Fitting a nanobody to a partly oily, partly polar site on ribulokinase

Oily side chains gain from being buried together, while polar groups pay for leaving water unless they find a partner. A binder for this site on Lentilactobacillus ribulokinase must handle both, because aromatic and aliphatic residues lie beside amides and charges. The structures and binding outcomes described here all come from computation, and none has been measured.

The target sequence, possibly one domain of the enzyme: MDESRVRDEIVSGNISLGIELGSTQIKEVLVTSDFQTIASGDYLWENELDNGIWTYPIEKIWDGIQTSYATLALEVHDKYGVDLKKIGSIGECHDARLHGL

The starting binder, a nanobody of 121 residues: QVQLVESGGGLVQAGGSLRLSCAASGFIDSIILSHWYRQAPGKEREWVAAIIIRNGRTHYADSVKGRFTISRDNAKNTVYLQMNSLKPEDTAVYYCNVEILGFSFEVDDYWGQGTQVTVSS

Computed backbone of the complex, before any changes:
Amino acid sequence: MDESRVRDEIVSGNISLGIELGSTQIKEVLVTSDFQTIASGDYLWENELDNGIWTYPIEKIWDGIQTSYATLALEVHDKYGVDLKKIGSIGECHDARLHGL
Amino acid sequence: QVQLVESGGGLVQAGGSLRLSCAASGFIDSIILSHWYRQAPGKEREWVAAIIIRNGRTHYADSVKGRFTISRDNAKNTVYLQMNSLKPEDTAVYYCNVEILGFSFEVDDYWGQGTQVTVSS
């Protein structure tokens, strides 16, 4: 998909955000309707491992999502010259250990 | 509700420096990105620089790289734009903009009223 079509997909909100909550980082990826990855962001955890289980306060999870999203939004703006305003769908991949928060 | 107040604009000779400030107040906890934009007379608004509030990572338009520095003071909820080696082409109204990410992943943004920068040759 060329940059002009990608720009149109971003503006129309025909894009999906994937969120991966991992043990070492939060990762977000932005994909087009045909599953082309067009931007990504990350946030590295600095939290402790307690008794072999990752324990994340809910506010740190939201902070990580916000920071990763901001990184991704800057990449979109830099590469495509548009602002990321609306996401058509959101998918997340999470580890059951994160629900213990 | 976020309110933004820009200051620090003025008249400066080419080669000079100015520091712009953008003070944020109101519901500021959800601000994820701050930007500076500028608009010269008869031109479209142009993005200048951005900073990620939580980690301080910065990004710049090519036209200002090496001359402008965006920074933040989280204690004062203020973002700065240090403008060095100013050129007549930098003459514009400079606007502060912040982006807020809500839980529904809708992005809202807020704008200041702008501050005039005039660079004379």

Numbering runs sequentially along each chain and follows no antibody scheme. The target offers a helical stretch from W62 to D78, strand residues L17, I19 and I90, and a loop from D83 to I87. The binder's CDR1 and CDR2 rest against the helical stretch, while CDR3 also reaches the strands and the loop. Every mutation is in the binder, and each round is compared with the working design, the best so far, which at first is the starting binder.

1. The binder's V107, in CDR3, lies against the target's Y69 and K85 and shares a backbone hydrogen bond with K85. Is this binder predicted to be improved by V107I? It appears so, and the mutation enters the working design. I107 keeps Y69 and trades the K85 contacts for I87. Elsewhere, the binder's L101 gains a backbone hydrogen bond to the target's Q66, and its F105 loses touch with L17. The extra carbon probably helps fill the hydrophobic space between Y69 and I87.

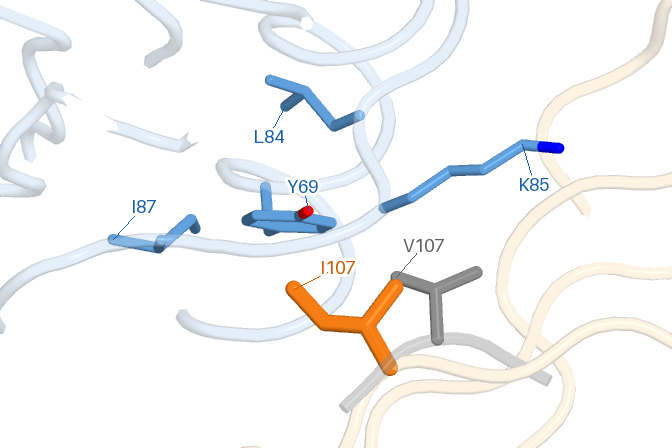
V107I is shown with the target's Y69, L84, K85 and I87, with the old side chain in gray, the new one in orange and target residues in blue. Throughout, dashed lines are the polar contacts of just the one model drawn; a bond that most other predictions lack is treated as absent in the text.

2. In CDR2, I52 rests on the target's A70 and T71, and N55 grazes T67. In CDR3, F105 nestles among the target's I19, W62, I65 and I90. Does the model give a gain, a loss or no change from I52N/N55H/F105H? A large loss, and the variant is dropped. It cannot be placed on the target with confidence, so there are no new contacts to read. Making two hydrophobic contact residues polar is a plausible cause, but the three mutations cannot be judged separately.

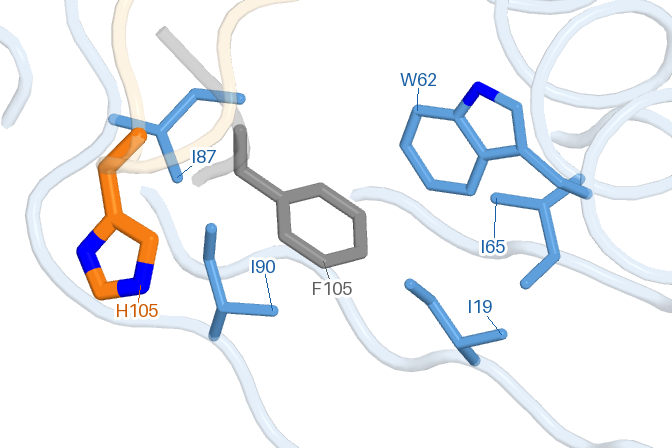
F105H is shown with the target's I19, W62, I65, I87 and I90, with the variant overlaid on the earlier design's pose.

3. I32, in CDR1, sits against the target's Q66, Y69 and A70. Is the modelled interaction likely to be reinforced by I32F? No, it is likely undermined, and I32 stays. No reliable pose emerges for the variant. Both side chains are hydrophobic, so shape is the suspect: a rigid ring may not fit where isoleucine lies close to the helix.

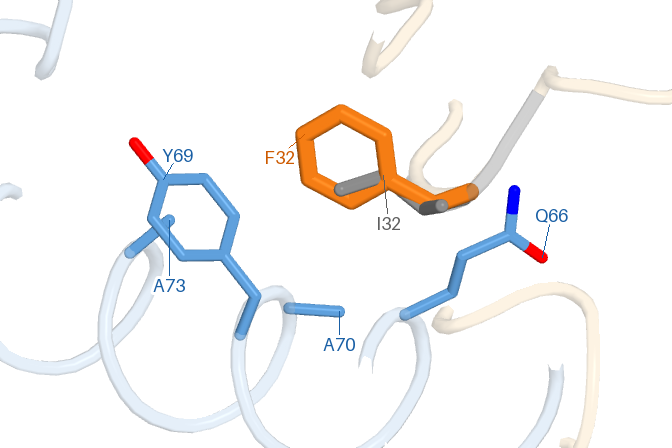
I32F is shown with the target's Q66, Y69, A70 and A73.

4. L33, in CDR1, only brushes the target's A70 and A73, while F105 occupies the patch formed by I19, W62, I65 and I90. For L33F/F105S, in which direction does predicted binding move? Steeply downward, and neither mutation is kept. Again the model finds no convincing placement. A small, polar serine would leave the oily patch largely uncovered, although the added bulk at position 33 could be responsible too.

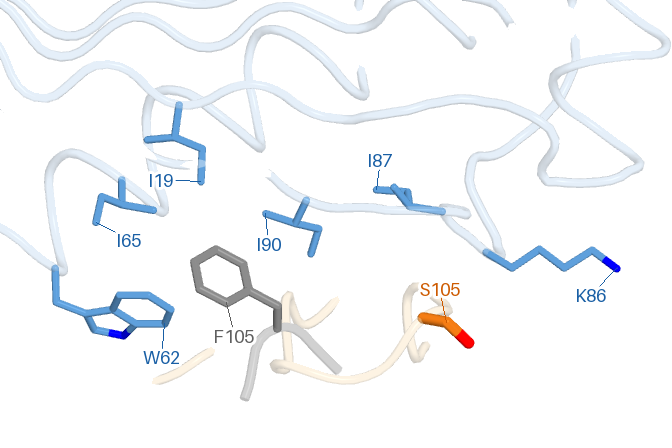
F105S is shown with the target's I19, W62, I65, K86, I87 and I90, with the variant overlaid on the earlier design's pose.

5. F105I, on its own, replaces the ring that meets the target's I19, W62, I65 and I90 with a branched aliphatic chain. Is the computed verdict tighter, looser or the same? Looser, so F105 remains. I105 holds W62 and I90 but no longer reaches I19 or I65, and the binder's L101 loses its backbone hydrogen bond to Q66. Hydrophobicity alone seems insufficient here, and the breadth of phenylalanine is probably needed to span the patch.

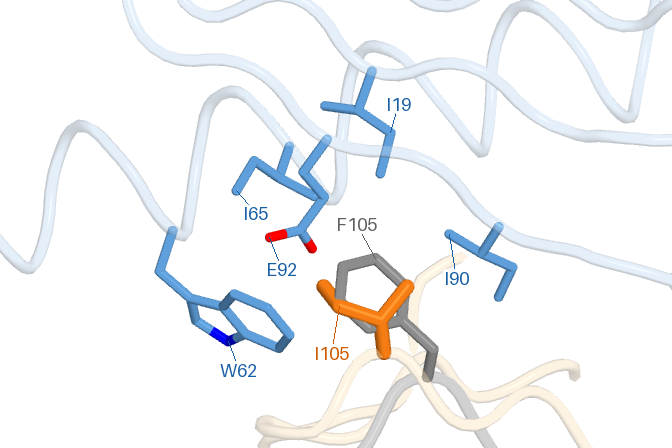
F105I is shown with the target's I19, W62, I65, I90 and E92.

6. D109, in CDR3, has no lasting contact with the target. What is the expected binding outcome of D109Y? Probably improved binding, and Y109 joins the working design. The tyrosine lies against the target's D83 and L84 and hydrogen bonds to the L84 backbone. The binder also gains a hydrogen bond from Y37 to H77, and contacts from N55 to T67 and from I107 to K85. Tyrosine likely succeeds by reaching the loop with both a ring and a polar tip, and removing a negative charge near D83 may help.

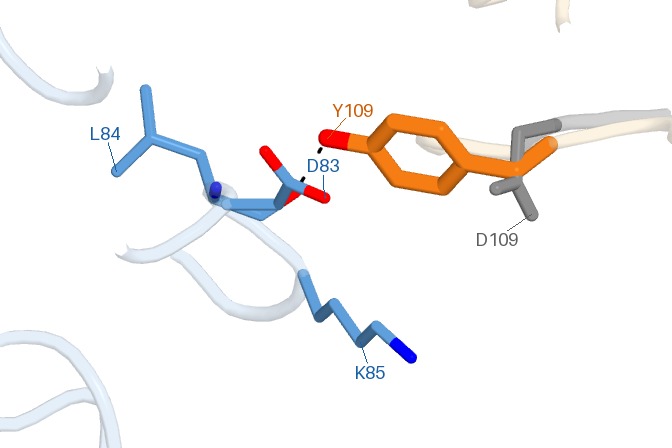
D109Y is shown with the target's D83, L84 and K85.

7. Y109 now touches the target's D83 and L84 and bonds to the L84 backbone. Does Y109I improve the binder in the model? It appears not; binding worsens, and the tyrosine is retained. I109 makes no persistent contact, and the backbone hydrogen bond from the binder's L101 to Q66 disappears. Isoleucine is uncharged too, so merely removing the original aspartate is unlikely to explain the benefit of tyrosine. Reach and hydrogen bonding probably matter.

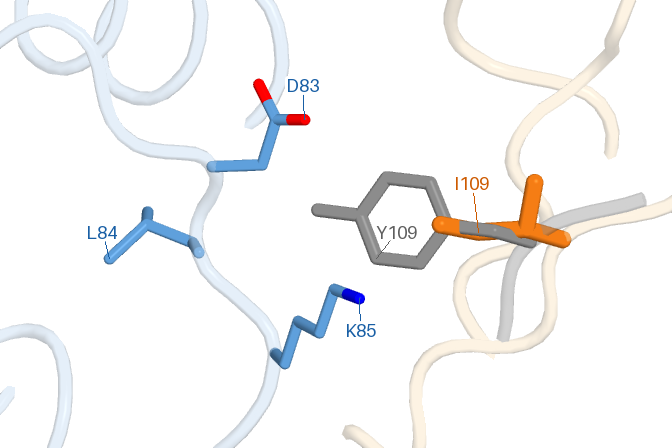
Y109I is shown with the target's D83, L84 and K85.

8. F103, in CDR3, leans on the target's W62, and Y109 engages D83 and L84. Should we expect a gain, a loss or no change from F103V/Y109I? A loss, and the working design stands. V103 hardly reaches W62, and I109 touches K85 in place of the tyrosine's partners. The binder's H35 picks up H77, but L101 again loses its bond to Q66. Since Y109I is unfavorable by itself, the cost of shrinking F103 remains uncertain.

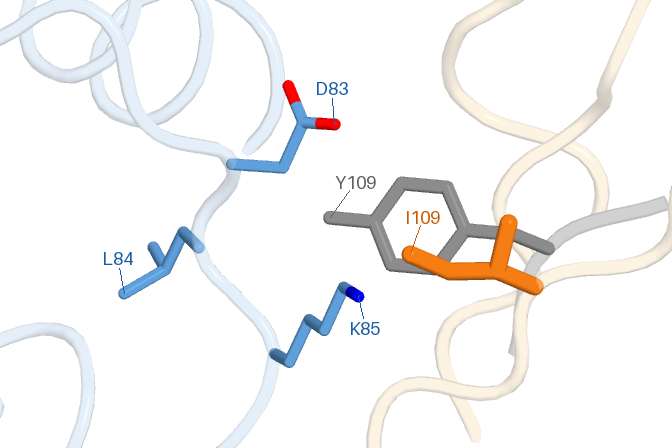
Y109I is shown as part of the double mutant, with the target's D83, L84 and K85.

9. L33 makes only glancing contact with the target's A70, A73 and L74. Is L33F alone likely to reinforce the predicted interaction? No, it is likely undermined severely, and L33 stays. F33 presses more fully on all three residues, yet the binder's Y37 loses its hydrogen bond to H77 and I52 loses T71. The ring may wedge neighboring residues away from the helix, though these changes hardly account for so large a drop. This mutation could also explain much of round 4.

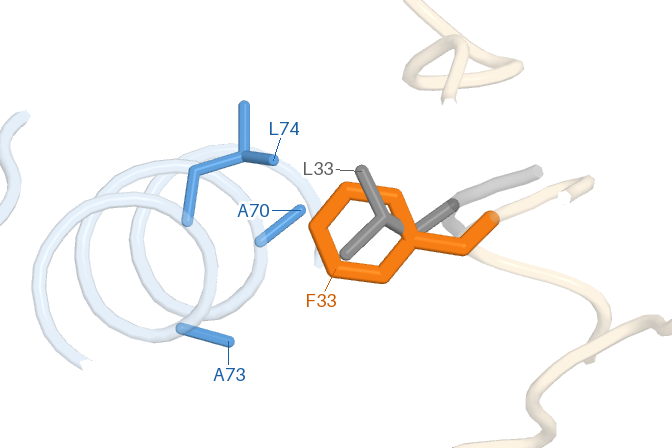
L33F is shown with the target's A70, A73 and L74.

10. R54, in CDR2, forms a salt bridge with the target's D63, hydrogen bonds to Q66 and lies against T67. G102, in CDR3, skims W62. Which way does R54G/G102D shift computed binding? Upward, and both mutations are carried forward. G54 retains only a faint touch on T67, D102 still just skims W62, and the binder's Y37 loses its bond to H77. The contacts do not explain the gain, and neither mutation can claim it alone. The salt bridge, at least, appears dispensable.

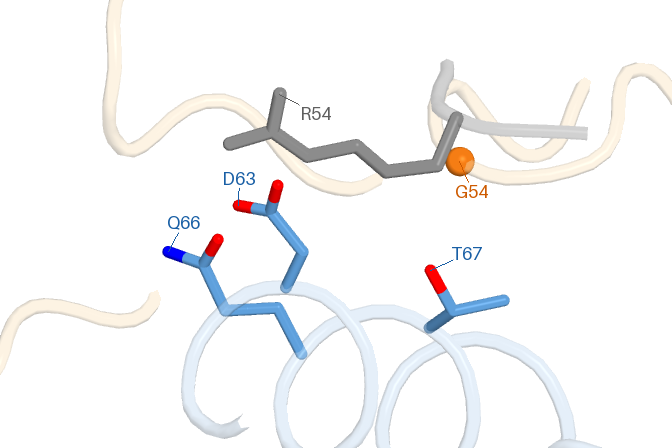
R54G is shown with the target's D63, Q66 and T67.

11. D29, in CDR1, grazes the target's Q66, and G54 grazes T67. Is binding predicted to be tighter, looser or the same with D29S/G54N? Looser, so the pair is set aside. S29 remains marginal, and N54 gains a hydrogen bond to Q66, while the binder's F105 loses L17 and I107 loses K85. As with arginine, a bond from position 54 to Q66 does not mark the better design. The loop may prefer glycine's flexibility, but the effect of D29S cannot be separated out.

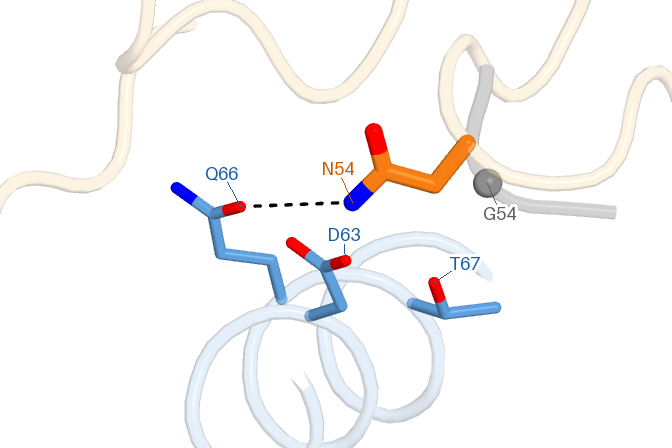
G54N is shown with the target's D63, Q66 and T67.

12. S30, in CDR1, lightly touches the target's Q66. L101, in CDR3, rests against W62 and Y69 and bonds to Q66 through its backbone. What binding outcome is expected of S30V/L101D? Probably much diminished binding, and both are discarded. V30 has no stable contact, and D101 only brushes Q66 and Y69. The binder's I107 regains its backbone bond with K85 but loses I87, while L33 loses A70 and F105 loses W62. A carboxylate between aromatic residues is the likelier culprit, since it is costly to strip of water, though it is not tested alone.

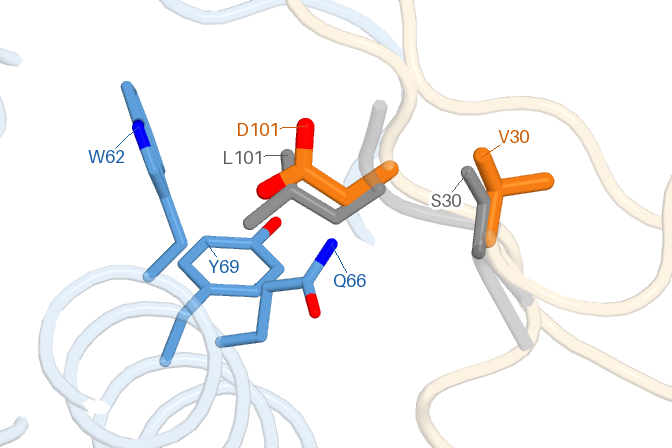
L101D and S30V are shown with the target's W62, Q66 and Y69.

13. H35, in CDR1, just reaches the target's L74, I52 covers A70, T71 and L74, and E99, in CDR3, brushes Y69 and A73. Does the model find the binder improved by H35W/I52F/E99M? It appears not; binding worsens greatly, and none is adopted. W35 finds no steady partner, F52 shifts to T67 and A70, and M99 meets A70. The binder's Y37 gains contact and a hydrogen bond with H77, and R57 reaches the target's Y43. However, I32 loses Y69, W47 loses H77 and N55 loses T67. Together, the substitutions may crowd the helix and shift the binder's seat.

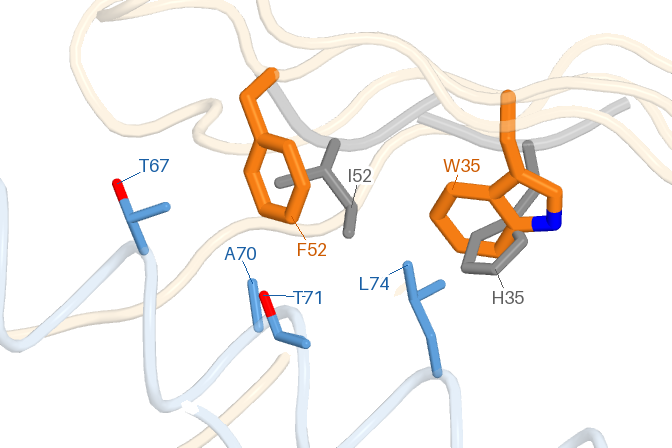
I52F and H35W are shown with the target's T67, A70, T71 and L74.

14. I107 contacts the target's Y69, L84, K85 and I87, while Y109 touches D83 and bonds to the L84 backbone. Is the prediction for I107F/Y109F a gain, a loss or no change? A loss, so I107 and Y109 stay. F107 keeps Y69 and I87 and reaches I90, but gives up L84 and K85. F109 touches D83 and K85 without the hydrogen bond. The binder's E99 comes close to the like-charged D83, L33 loses A70, and F105 loses L17. The missing hydroxyl, the bulkier residue at 107, or both could be responsible.

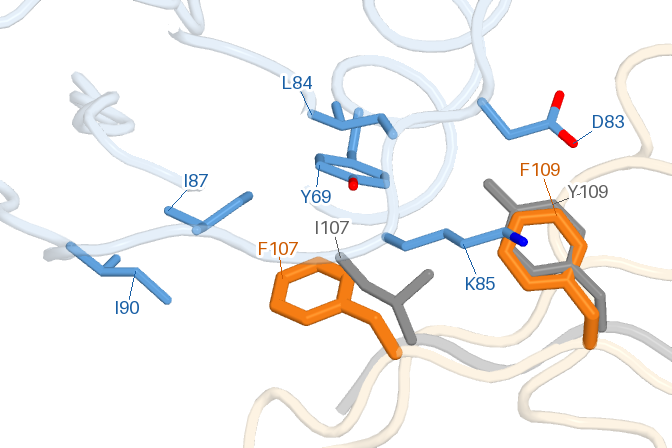
I107F and Y109F are shown with the target's Y69, D83, L84, K85, I87 and I90.

15. H35 has only a slight contact with the target's L74. Is H35W by itself likely to reinforce the modelled interaction? No, it is likely left about as is, and the working design keeps H35. W35 settles against L74 and H77, but the extra contact brings no clear benefit. Tryptophan is apparently tolerated, so the drop in round 13 probably involves I52F, E99M or the combination.

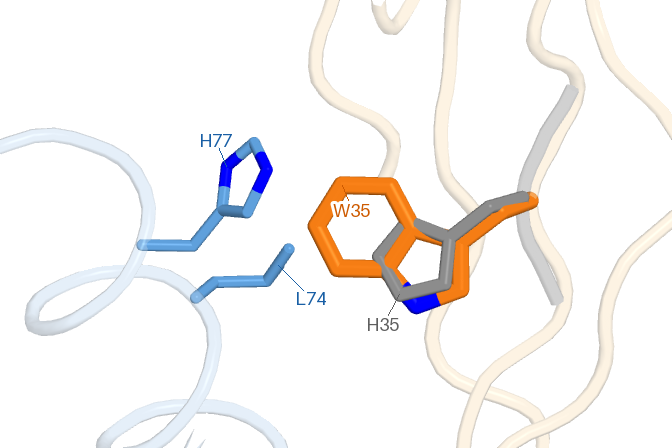
H35W is shown with the target's L74 and H77.

16. Within CDR1, S30 grazes the target's Q66, S34 has no regular contact, and H35 grazes L74. For S30N/S34G/H35W, which way does predicted binding go? Upward, and all three enter the working design. N30 hydrogen bonds to W62 and Q66, G34 stays out of contact, and W35 lies against L74 and H77. Because H35W alone changes little, the gain probably depends on at least one of the other two. The asparagine's bonds are an attractive explanation, but glycine might also help the loop accommodate tryptophan.

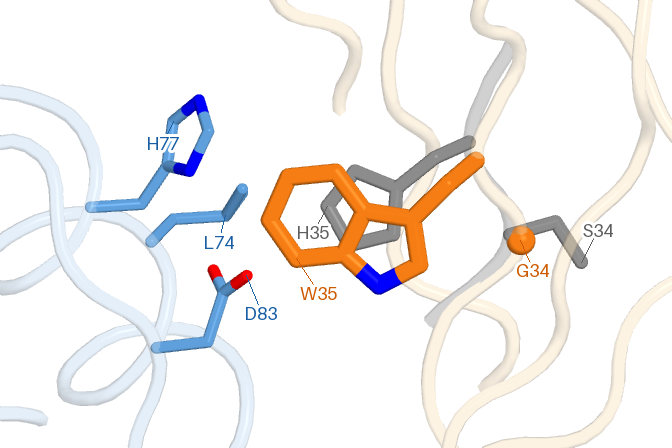
H35W and S34G are shown with the target's L74, H77 and D83.

The design from round 16 is the best overall. It carries S30N/S34G/H35W/R54G/G102D/V107I/D109Y, has a confidently modelled interface, and is predicted to bind far better than the starting binder.

Its sequence: QVQLVESGGGLVQAGGSLRLSCAASGFIDNIILGWWYRQAPGKEREWVAAIIIGNGRTHYADSVKGRFTISRDNAKNTVYLQMNSLKPEDTAVYYCNVEILDFSFEIDYYWGQGTQVTVSS

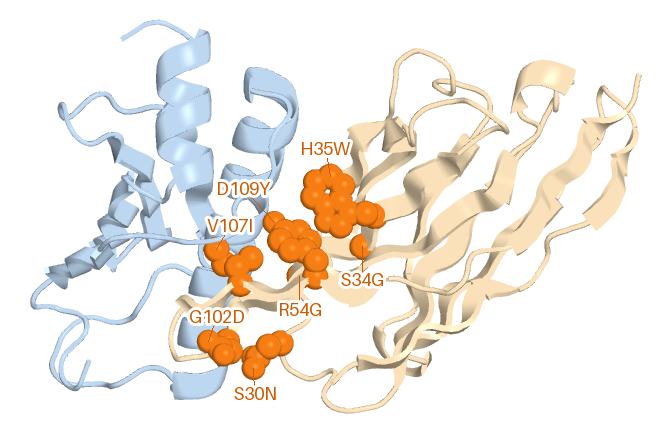
The whole final complex is shown with the target in pale blue, the binder in pale orange and the side chains that differ from the start as orange spheres.

The predictions favor a well-fitted hydrophobic center, supplied largely by CDR3. At binder position 105, they favor a broad, nonpolar ring spanning the target's L17, I19, W62, I65 and I90. Leucine at 101 covers W62 and Y69, with F103 also against W62, and isoleucine at 107 bridges Y69 and the loop. Along the helix, the best design keeps the aliphatic I32, L33 and I52 around the target's A70 and L74, while its W35 and W47 meet H77.

At the edges, the predictions favor tyrosine at 109, which reaches the target's L84 backbone. The best design also has hydrogen bonds from N30 to W62 and Q66 and from H59 to D78, although their separate worth is untested, and it needs no salt bridge to D63. The predictions argue against phenylalanine at 32 or 33, a smaller side chain at 105 and isoleucine at 109. Less directly, because those mutations come in groups, they discourage polar or charged residues at 52, 101 and 105. On this target, an added contact seems useful only when the rest of the interface can accommodate it.